# Editing a minibinder against an anti-sigma factor antagonist

The starting design is an 81-residue helical minibinder that rests its second and fourth helices against an anti-sigma factor antagonist from Angustibacter sp. Root456. None of the binders here has been made or tested, so every structure and outcome is a prediction.

Target sequence: MRPDPGVVQVTASGELDAATDELSRALDSAVAGGADRLVVDLLDVTFIDSSVVRDLVLAHRAVSERGGWVRIVYTHHLIKRVIEICGLTQVFPQYPTVAAAISRTPHHSDVNVGGSTRGGAS

Starting design: PNIDEEIEELKKYASKDTVEYISRMLKKMAESEKIYESLDKLLNKLKELFKKYSSVEKPKQNIDFQLDLLDFISELEKANQ

Here is the predicted structure of the unmutated complex.
Amino acid sequence: MRPDPGVVQVTASGELDAATDELSRALDSAVAGGADRLVVDLLDVTFIDSSVVRDLVLAHRAVSERGGWVRIVYTHHLIKRVIEICGLTQVFPQYPTVAAAISRTPHHSDVNVGGSTRGGAS
Amino acid sequence: PNIDEEIEELKKYASKDTVEYISRMLKKMAESEKIYESLDKLLNKLKELFKKYSSVEKPKQNIDFQLDLLDFISELEKANQ
């Protein structure tokens, strides 16, 4: 699998908690490797706990300190619920697909742009 | 223990969803006579958290605060098991 140029992608599946350190190790490796654009694909993940959320916030802090971003792809309601309870909706807005995360198109956040007059150079 | 006082202060630091969740869990603990010592400990930790970040202008957007609040939530969930 080849990610888009300049984007590091980390993918997980199933239920993730403190005993499942594969995601934590992948995040640590991406950050240590100098990732500036990190997509964490959780589409096949059905549960995360506070240890996983902590790892995501740590990655966000490290990448943001060097001017980059971390975006999380999720649709499962339990993941959305944990993000909301932890107060992290502004840090980790919901992206329904990896493509949306790469293009910075969260669900309905940018829909209000109907033919902007900002100049049409494509 | 004065849960309402700490919850009112928490509104300055956290989102409505976070405040509602923490409020519900703390009040659940207060209704259980088995965990009063744990409740007092958690309320003291919350007071310490507010003190640590009392000079931060936008604590809701402060990553270090968010990490400390996650630790508090984890302890709160363990105490209610």

On the binder's fourth helix, I63, Q66, L67 and L70 cover a largely nonpolar patch that includes target V53, V57, L58, C86 and L88. Alongside them, binder D64 and D71 form salt bridges with target R61 and R54, respectively. On the second helix, binder T18 hydrogen bonds to the backbone of target I85 and G87, and binder Y21 leans on target I85. Like charges also meet here, with binder D17 near target E84 and binder R24 near target R81.

Each trial edits the best design so far, called the parent sequence, and is compared with it. Edited positions always belong to the binder.

Trial 1. Changing D to G at position 71 leaves predicted engagement comparable to that of the parent sequence. The salt bridge with target R54 disappears, and glycine only grazes that residue. Other contacts shift: binder I73 picks up target S50, for example, while binder T18 loses its hydrogen bond to target G87. The bridge may be dispensable, or the gains may offset the losses. The edit is not kept.

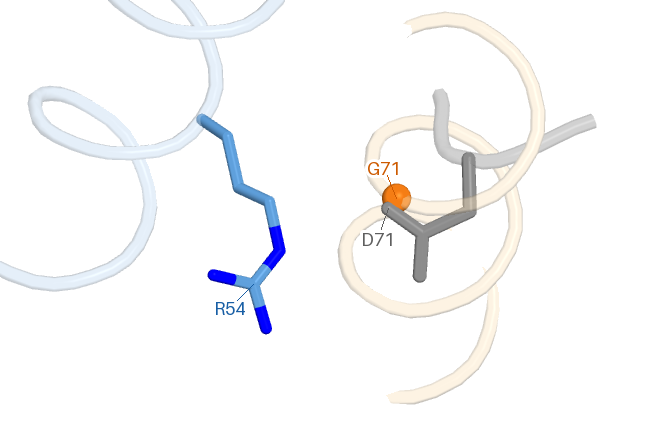
D to G at position 71 beside target R54, with the old side chain in gray, the new residue in orange and the target in blue. Only one of the repeated predictions is pictured each time, with dashes for its possible hydrogen bonds; a bond that most other predictions lack is treated as absent in the text.

Trial 2. With D to Y at position 64, modelled engagement wanes sharply. Aspartate pairs with target R61, whereas the tyrosine cannot be placed reliably. Losing the charge, adding a bulky ring, or both could be responsible. D64 stays.

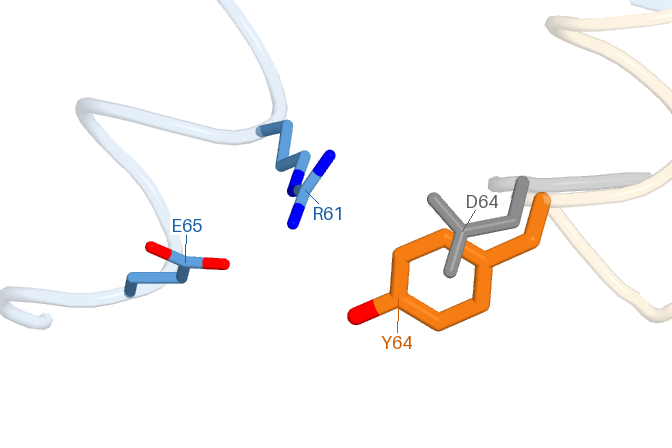
D to Y at position 64, with target R61 and E65.

Trial 3. For T to S at position 18 together with Q to L at position 66, predicted affinity goes up by a large margin. Serine keeps the hydrogen bond to the backbone of target I85, though the one to G87 is absent in this model. Leucine lies against target L88, as glutamine does, and binder L67 trades target R54 for R61. A nonpolar partner plausibly suits L88 better than an amide, but neither edit is tested alone, so neither can take the credit. Both enter the parent sequence.

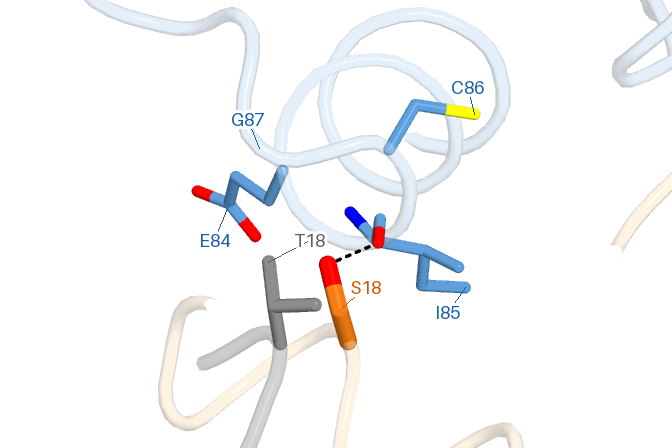
T to S at position 18, with target E84, I85, C86 and G87.

Trial 4. Carrying L to I at position 70, the binder is predicted to bind better than the parent sequence. Leucine reaches target V53, R54, V57, C86 and L88. Isoleucine gives up V57 and L88 and adds target S50, while binder I73 gains contact with target I85. The two side chains are the same size but branch at different points, so the benefit probably comes from shape. The edit is carried forward.

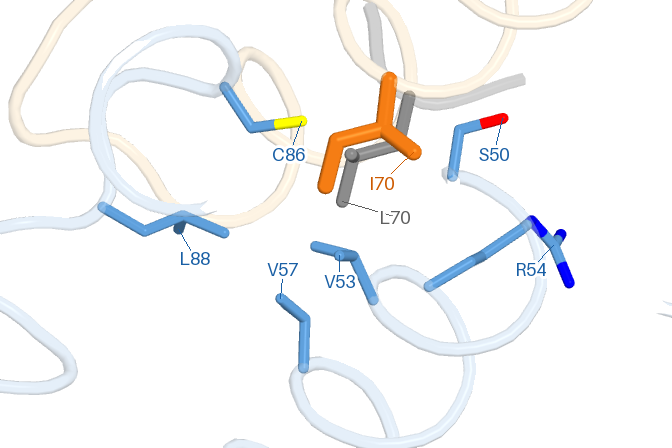
L to I at position 70, with target S50, V53, R54, V57, C86 and L88.

Trial 5. The binder is altered by S to E at position 23 and I to L at position 63, and its modelled grip stays about as it is. Neither residue at 23 holds a lasting contact with the target, and leucine at 63 meets target H60 and R61 just as isoleucine does. Elsewhere, binder R24 comes near target R81 and binder I70 loses target V53, with no evident net cost. Neither edit is kept.

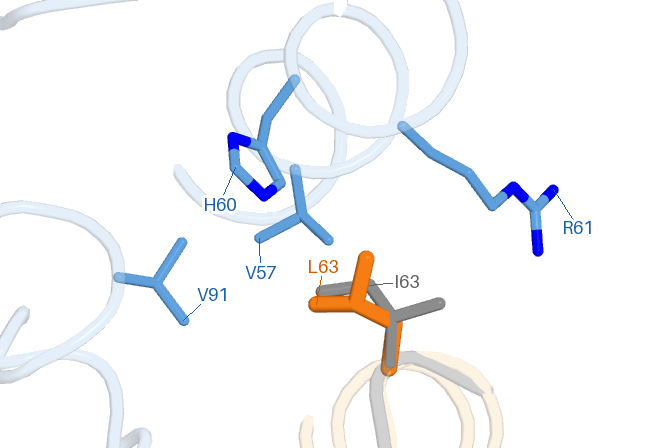
I to L at position 63, with target V57, H60, R61 and V91.

Trial 6. The variant with R to F at position 24 is computed to perform on par with the parent sequence. Although binder R24 approaches target R81 in some models, neither it nor phenylalanine makes a consistent contact in this comparison. There seems to be little repulsion to relieve, and R24 remains.

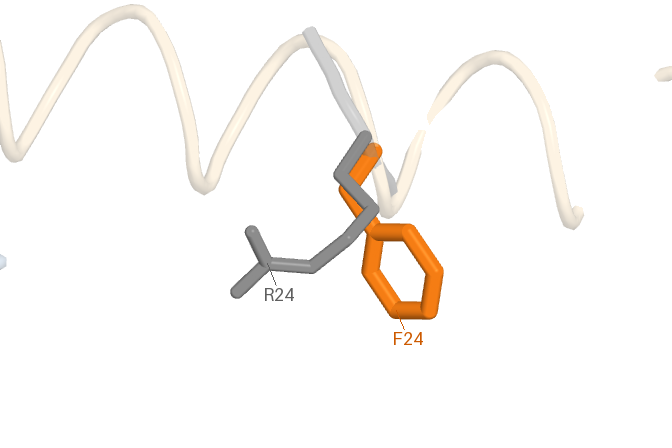
R to F at position 24, with no target residue near enough to draw.

Trial 7. The predicted effect of I to L at position 63 with F to L at position 72 is roughly neutral. Leucine at 63 again rests against target H60 and R61, binder I70 again loses target V53, and position 72 stays out of the interface. Together with trial 5, this suggests that either branched nonpolar residue serves at 63. The parent sequence is unchanged.

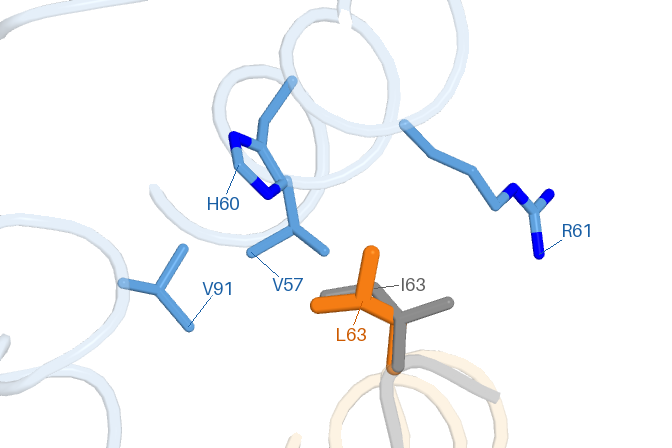
I to L at position 63, shown among target V57, H60, R61 and V91.

Trial 8. With D to R at position 17, predicted engagement falls steeply. Aspartate lies against target E84 despite their shared negative charge, so on charge alone arginine looks attractive. Yet it finds no well-defined placement. Its length may be hard to accommodate, though the contacts do not establish a cause. The edit is dropped.

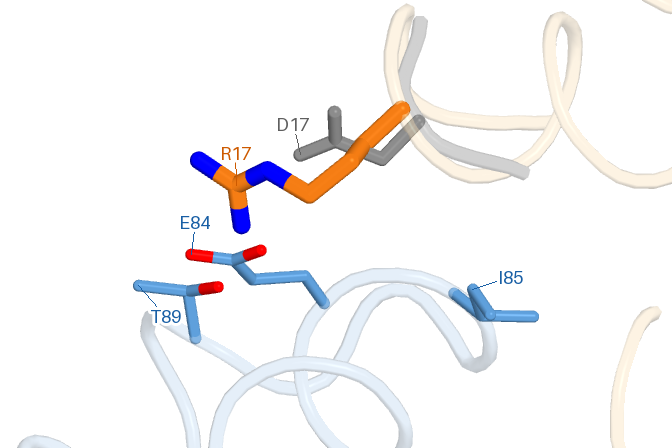
D to R at position 17, with the variant laid onto the earlier design's pose beside target E84, I85 and T89.

Trial 9. For D to N at position 17 with I to P at position 63, predicted affinity goes down. Asparagine keeps the contact with target E84 and removes the like-charge pairing. Proline keeps target R61 but loses H60, and because it lacks a backbone NH, it may also disturb the fourth helix. That makes proline a reasonable suspect, but the two effects cannot be separated. Both edits are discarded.

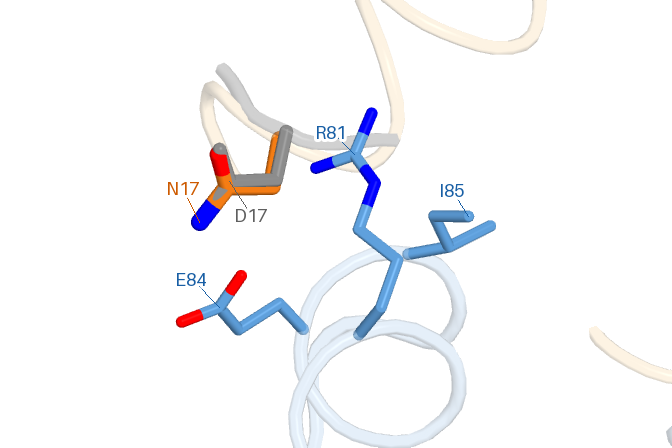
D to N at position 17, with target R81, E84 and I85.

Trial 10. Carrying S to I at position 18 and S to L at position 74, the binder is severely impaired in predicted binding. In the current parent sequence, S18 hydrogen bonds to the backbone of target I85 and G87, and binder S74 hydrogen bonds to target S50. Neither replacement can be positioned with confidence. Each removes a hydroxyl and adds bulk at a polar contact, so either or both could account for the loss. The serines stay.

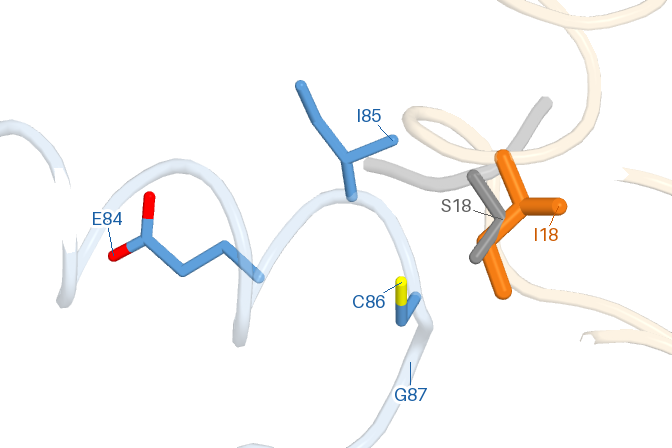
S to I at position 18, with target E84, I85, C86 and G87.

Trial 11. The binder is altered by V to N at position 56, and its expected grip is essentially unchanged. This loop position has no regular contact with the target as either valine or asparagine, which fits the neutral result. The edit is not adopted.

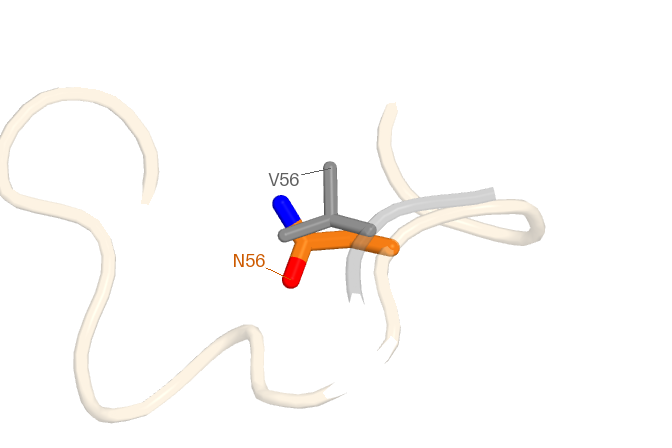
V to N at position 56, with no target residue within drawing range.

Trial 12. The variant with K to E at position 47 is predicted to perform about as well as the parent sequence. The edit reverses a charge on the third helix, but neither side chain has a settled partner on the target. K47 is retained.

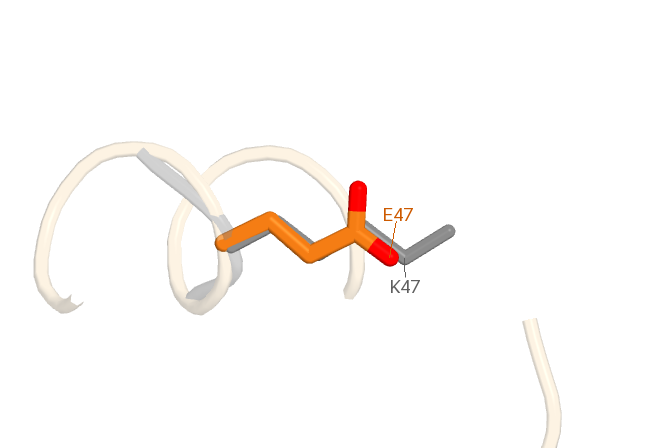
K to E at position 47, with no target residue close enough to show.

Trial 13. Changing S to N at position 32 improves predicted engagement relative to the parent sequence. This loop residue makes no persistent contact with the target before or after, so the contacts do not explain the gain. An effect on the binder's own shape is possible, since asparagine often suits turns. The edit joins the parent sequence.

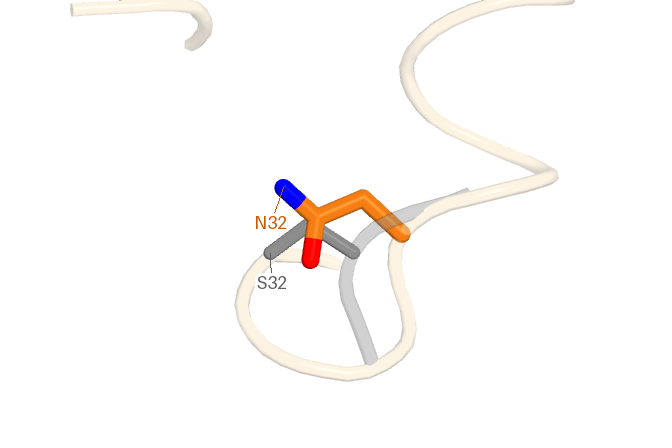
S to N at position 32, with no target residue near enough to appear.

Trial 14. With I to E at position 70, modelled engagement weakens greatly. Glutamate still touches target S50 and V53 and even adds a hydrogen bond to S50, but it loses isoleucine's contacts with target R54 and C86. No salt bridge to R54 appears. The likely cost is a charge placed on a mostly nonpolar surface, which the hydrogen bond does not repay. I70 stays.

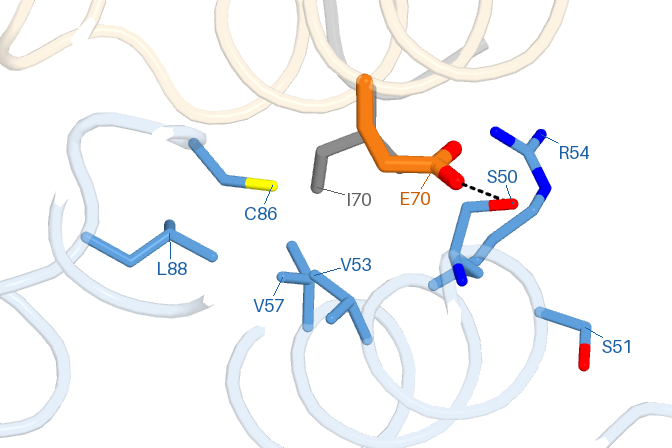
I to E at position 70, with target S50, S51, V53, R54, V57, C86 and L88.

Trial 15. For Y to R at position 21, predicted affinity drops. Arginine still lies against target I85, but binder S18 loses its hydrogen bond to the backbone of target G87. A flat aromatic ring may cover I85, and steady this part of the interface, better than a flexible charged chain. The edit is set aside.

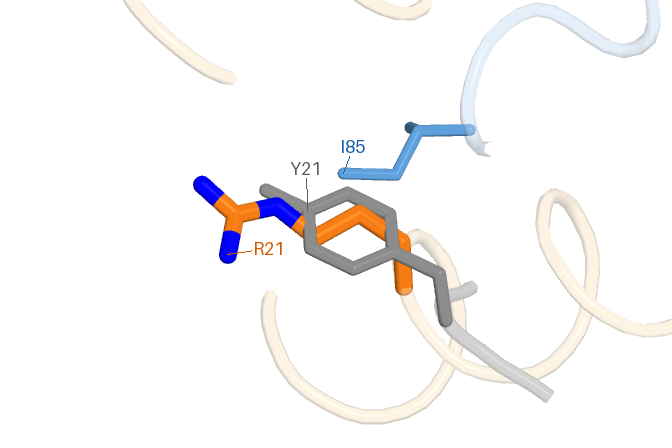
Y to R at position 21, with target I85.

Trial 16. Carrying S to K at position 15 and I to W at position 73, the binder is predicted to bind far worse than the parent sequence. Binder S15, in a loop, only brushes target E84 and G87, while binder I73 sits against target I85 and C86. Neither new residue has a reliable placement. Tryptophan may be too large for the space, although the lysine could also contribute. Neither edit is carried forward.

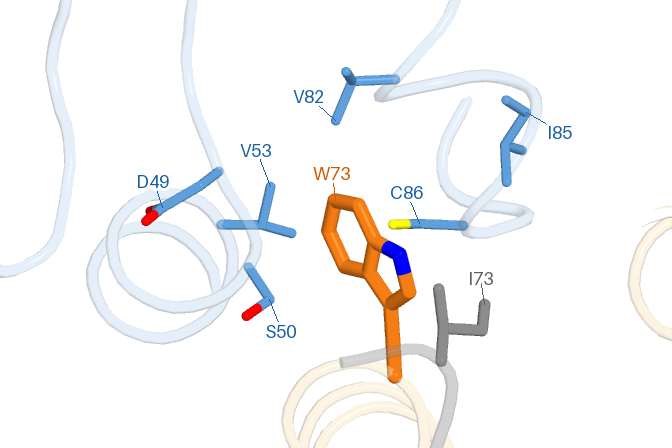
I to W at position 73, with target D49, S50, V53, V82, I85 and C86.

Trial 17. The variant with L to Y at position 69 is computed to perform worse than the parent sequence. Leucine just skims target C86, whereas tyrosine presses against it and hydrogen bonds to the backbone of target I85. Binder E77 also gains a hydrogen bond to target S50. However, binder S18 switches from the backbone of target G87 to that of E84, binder D17 loses its packing against target E84, and binder I63 loses target H60. The larger ring may win its contacts by nudging the rest of the interface out of place. L69 is kept.

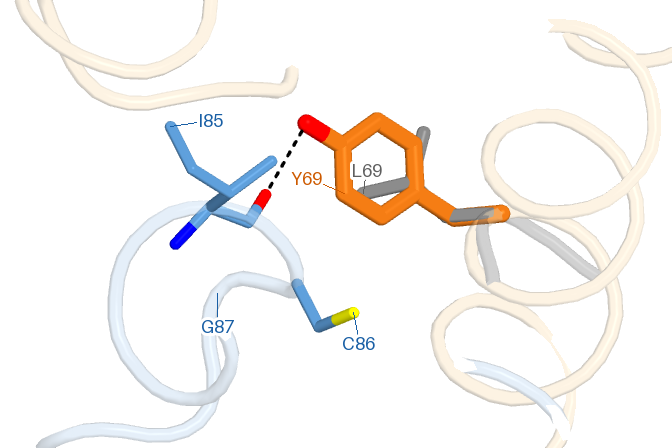
L to Y at position 69, with target I85, C86 and G87.

The best design overall carries T to S at position 18, S to N at position 32, Q to L at position 66 and L to I at position 70. It is predicted to bind far better than the starting design, and its interface is modelled with confidence.

Final design: PNIDEEIEELKKYASKDSVEYISRMLKKMAENEKIYESLDKLLNKLKELFKKYSSVEKPKQNIDFLLDLIDFISELEKANQ

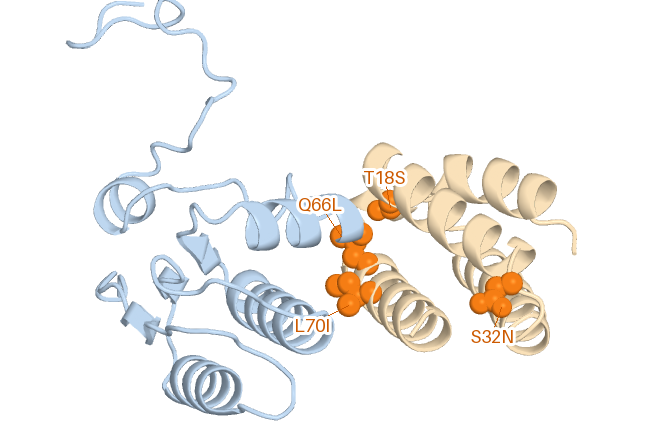
The whole final complex, with the target in pale blue, the binder in pale orange and the side chains that differ from the start as orange spheres.

Against this target, the predictions favor medium-sized nonpolar side chains along the binder's fourth helix. Isoleucine or leucine at 63 meets target H60 and R61, leucine at 66 meets target L88, leucine at 67 covers target V57 and L58, and isoleucine at 73 covers target I85 and C86. At 70, facing target V53 and C86, isoleucine is preferred to leucine.

Around that core, the favored design has aspartate at 64 for target R61, an aromatic ring at 21 for target I85, and small hydroxyl side chains at 18 and 74 for the target's backbone and S50, although the evidence for those serines comes from paired edits. The salt bridge from position 71 appears optional. Away from the interface, asparagine at 32 helps for reasons that remain unclear.

The predictions argue against glutamate at 70, tyrosine at 64 or 69, and arginine at 17 or 21, even where an opposite charge or an extra hydrogen bond looks inviting. With less certainty, because each comes with a second edit, they also discourage proline at 63, tryptophan at 73 and larger nonpolar residues at 18 or 74.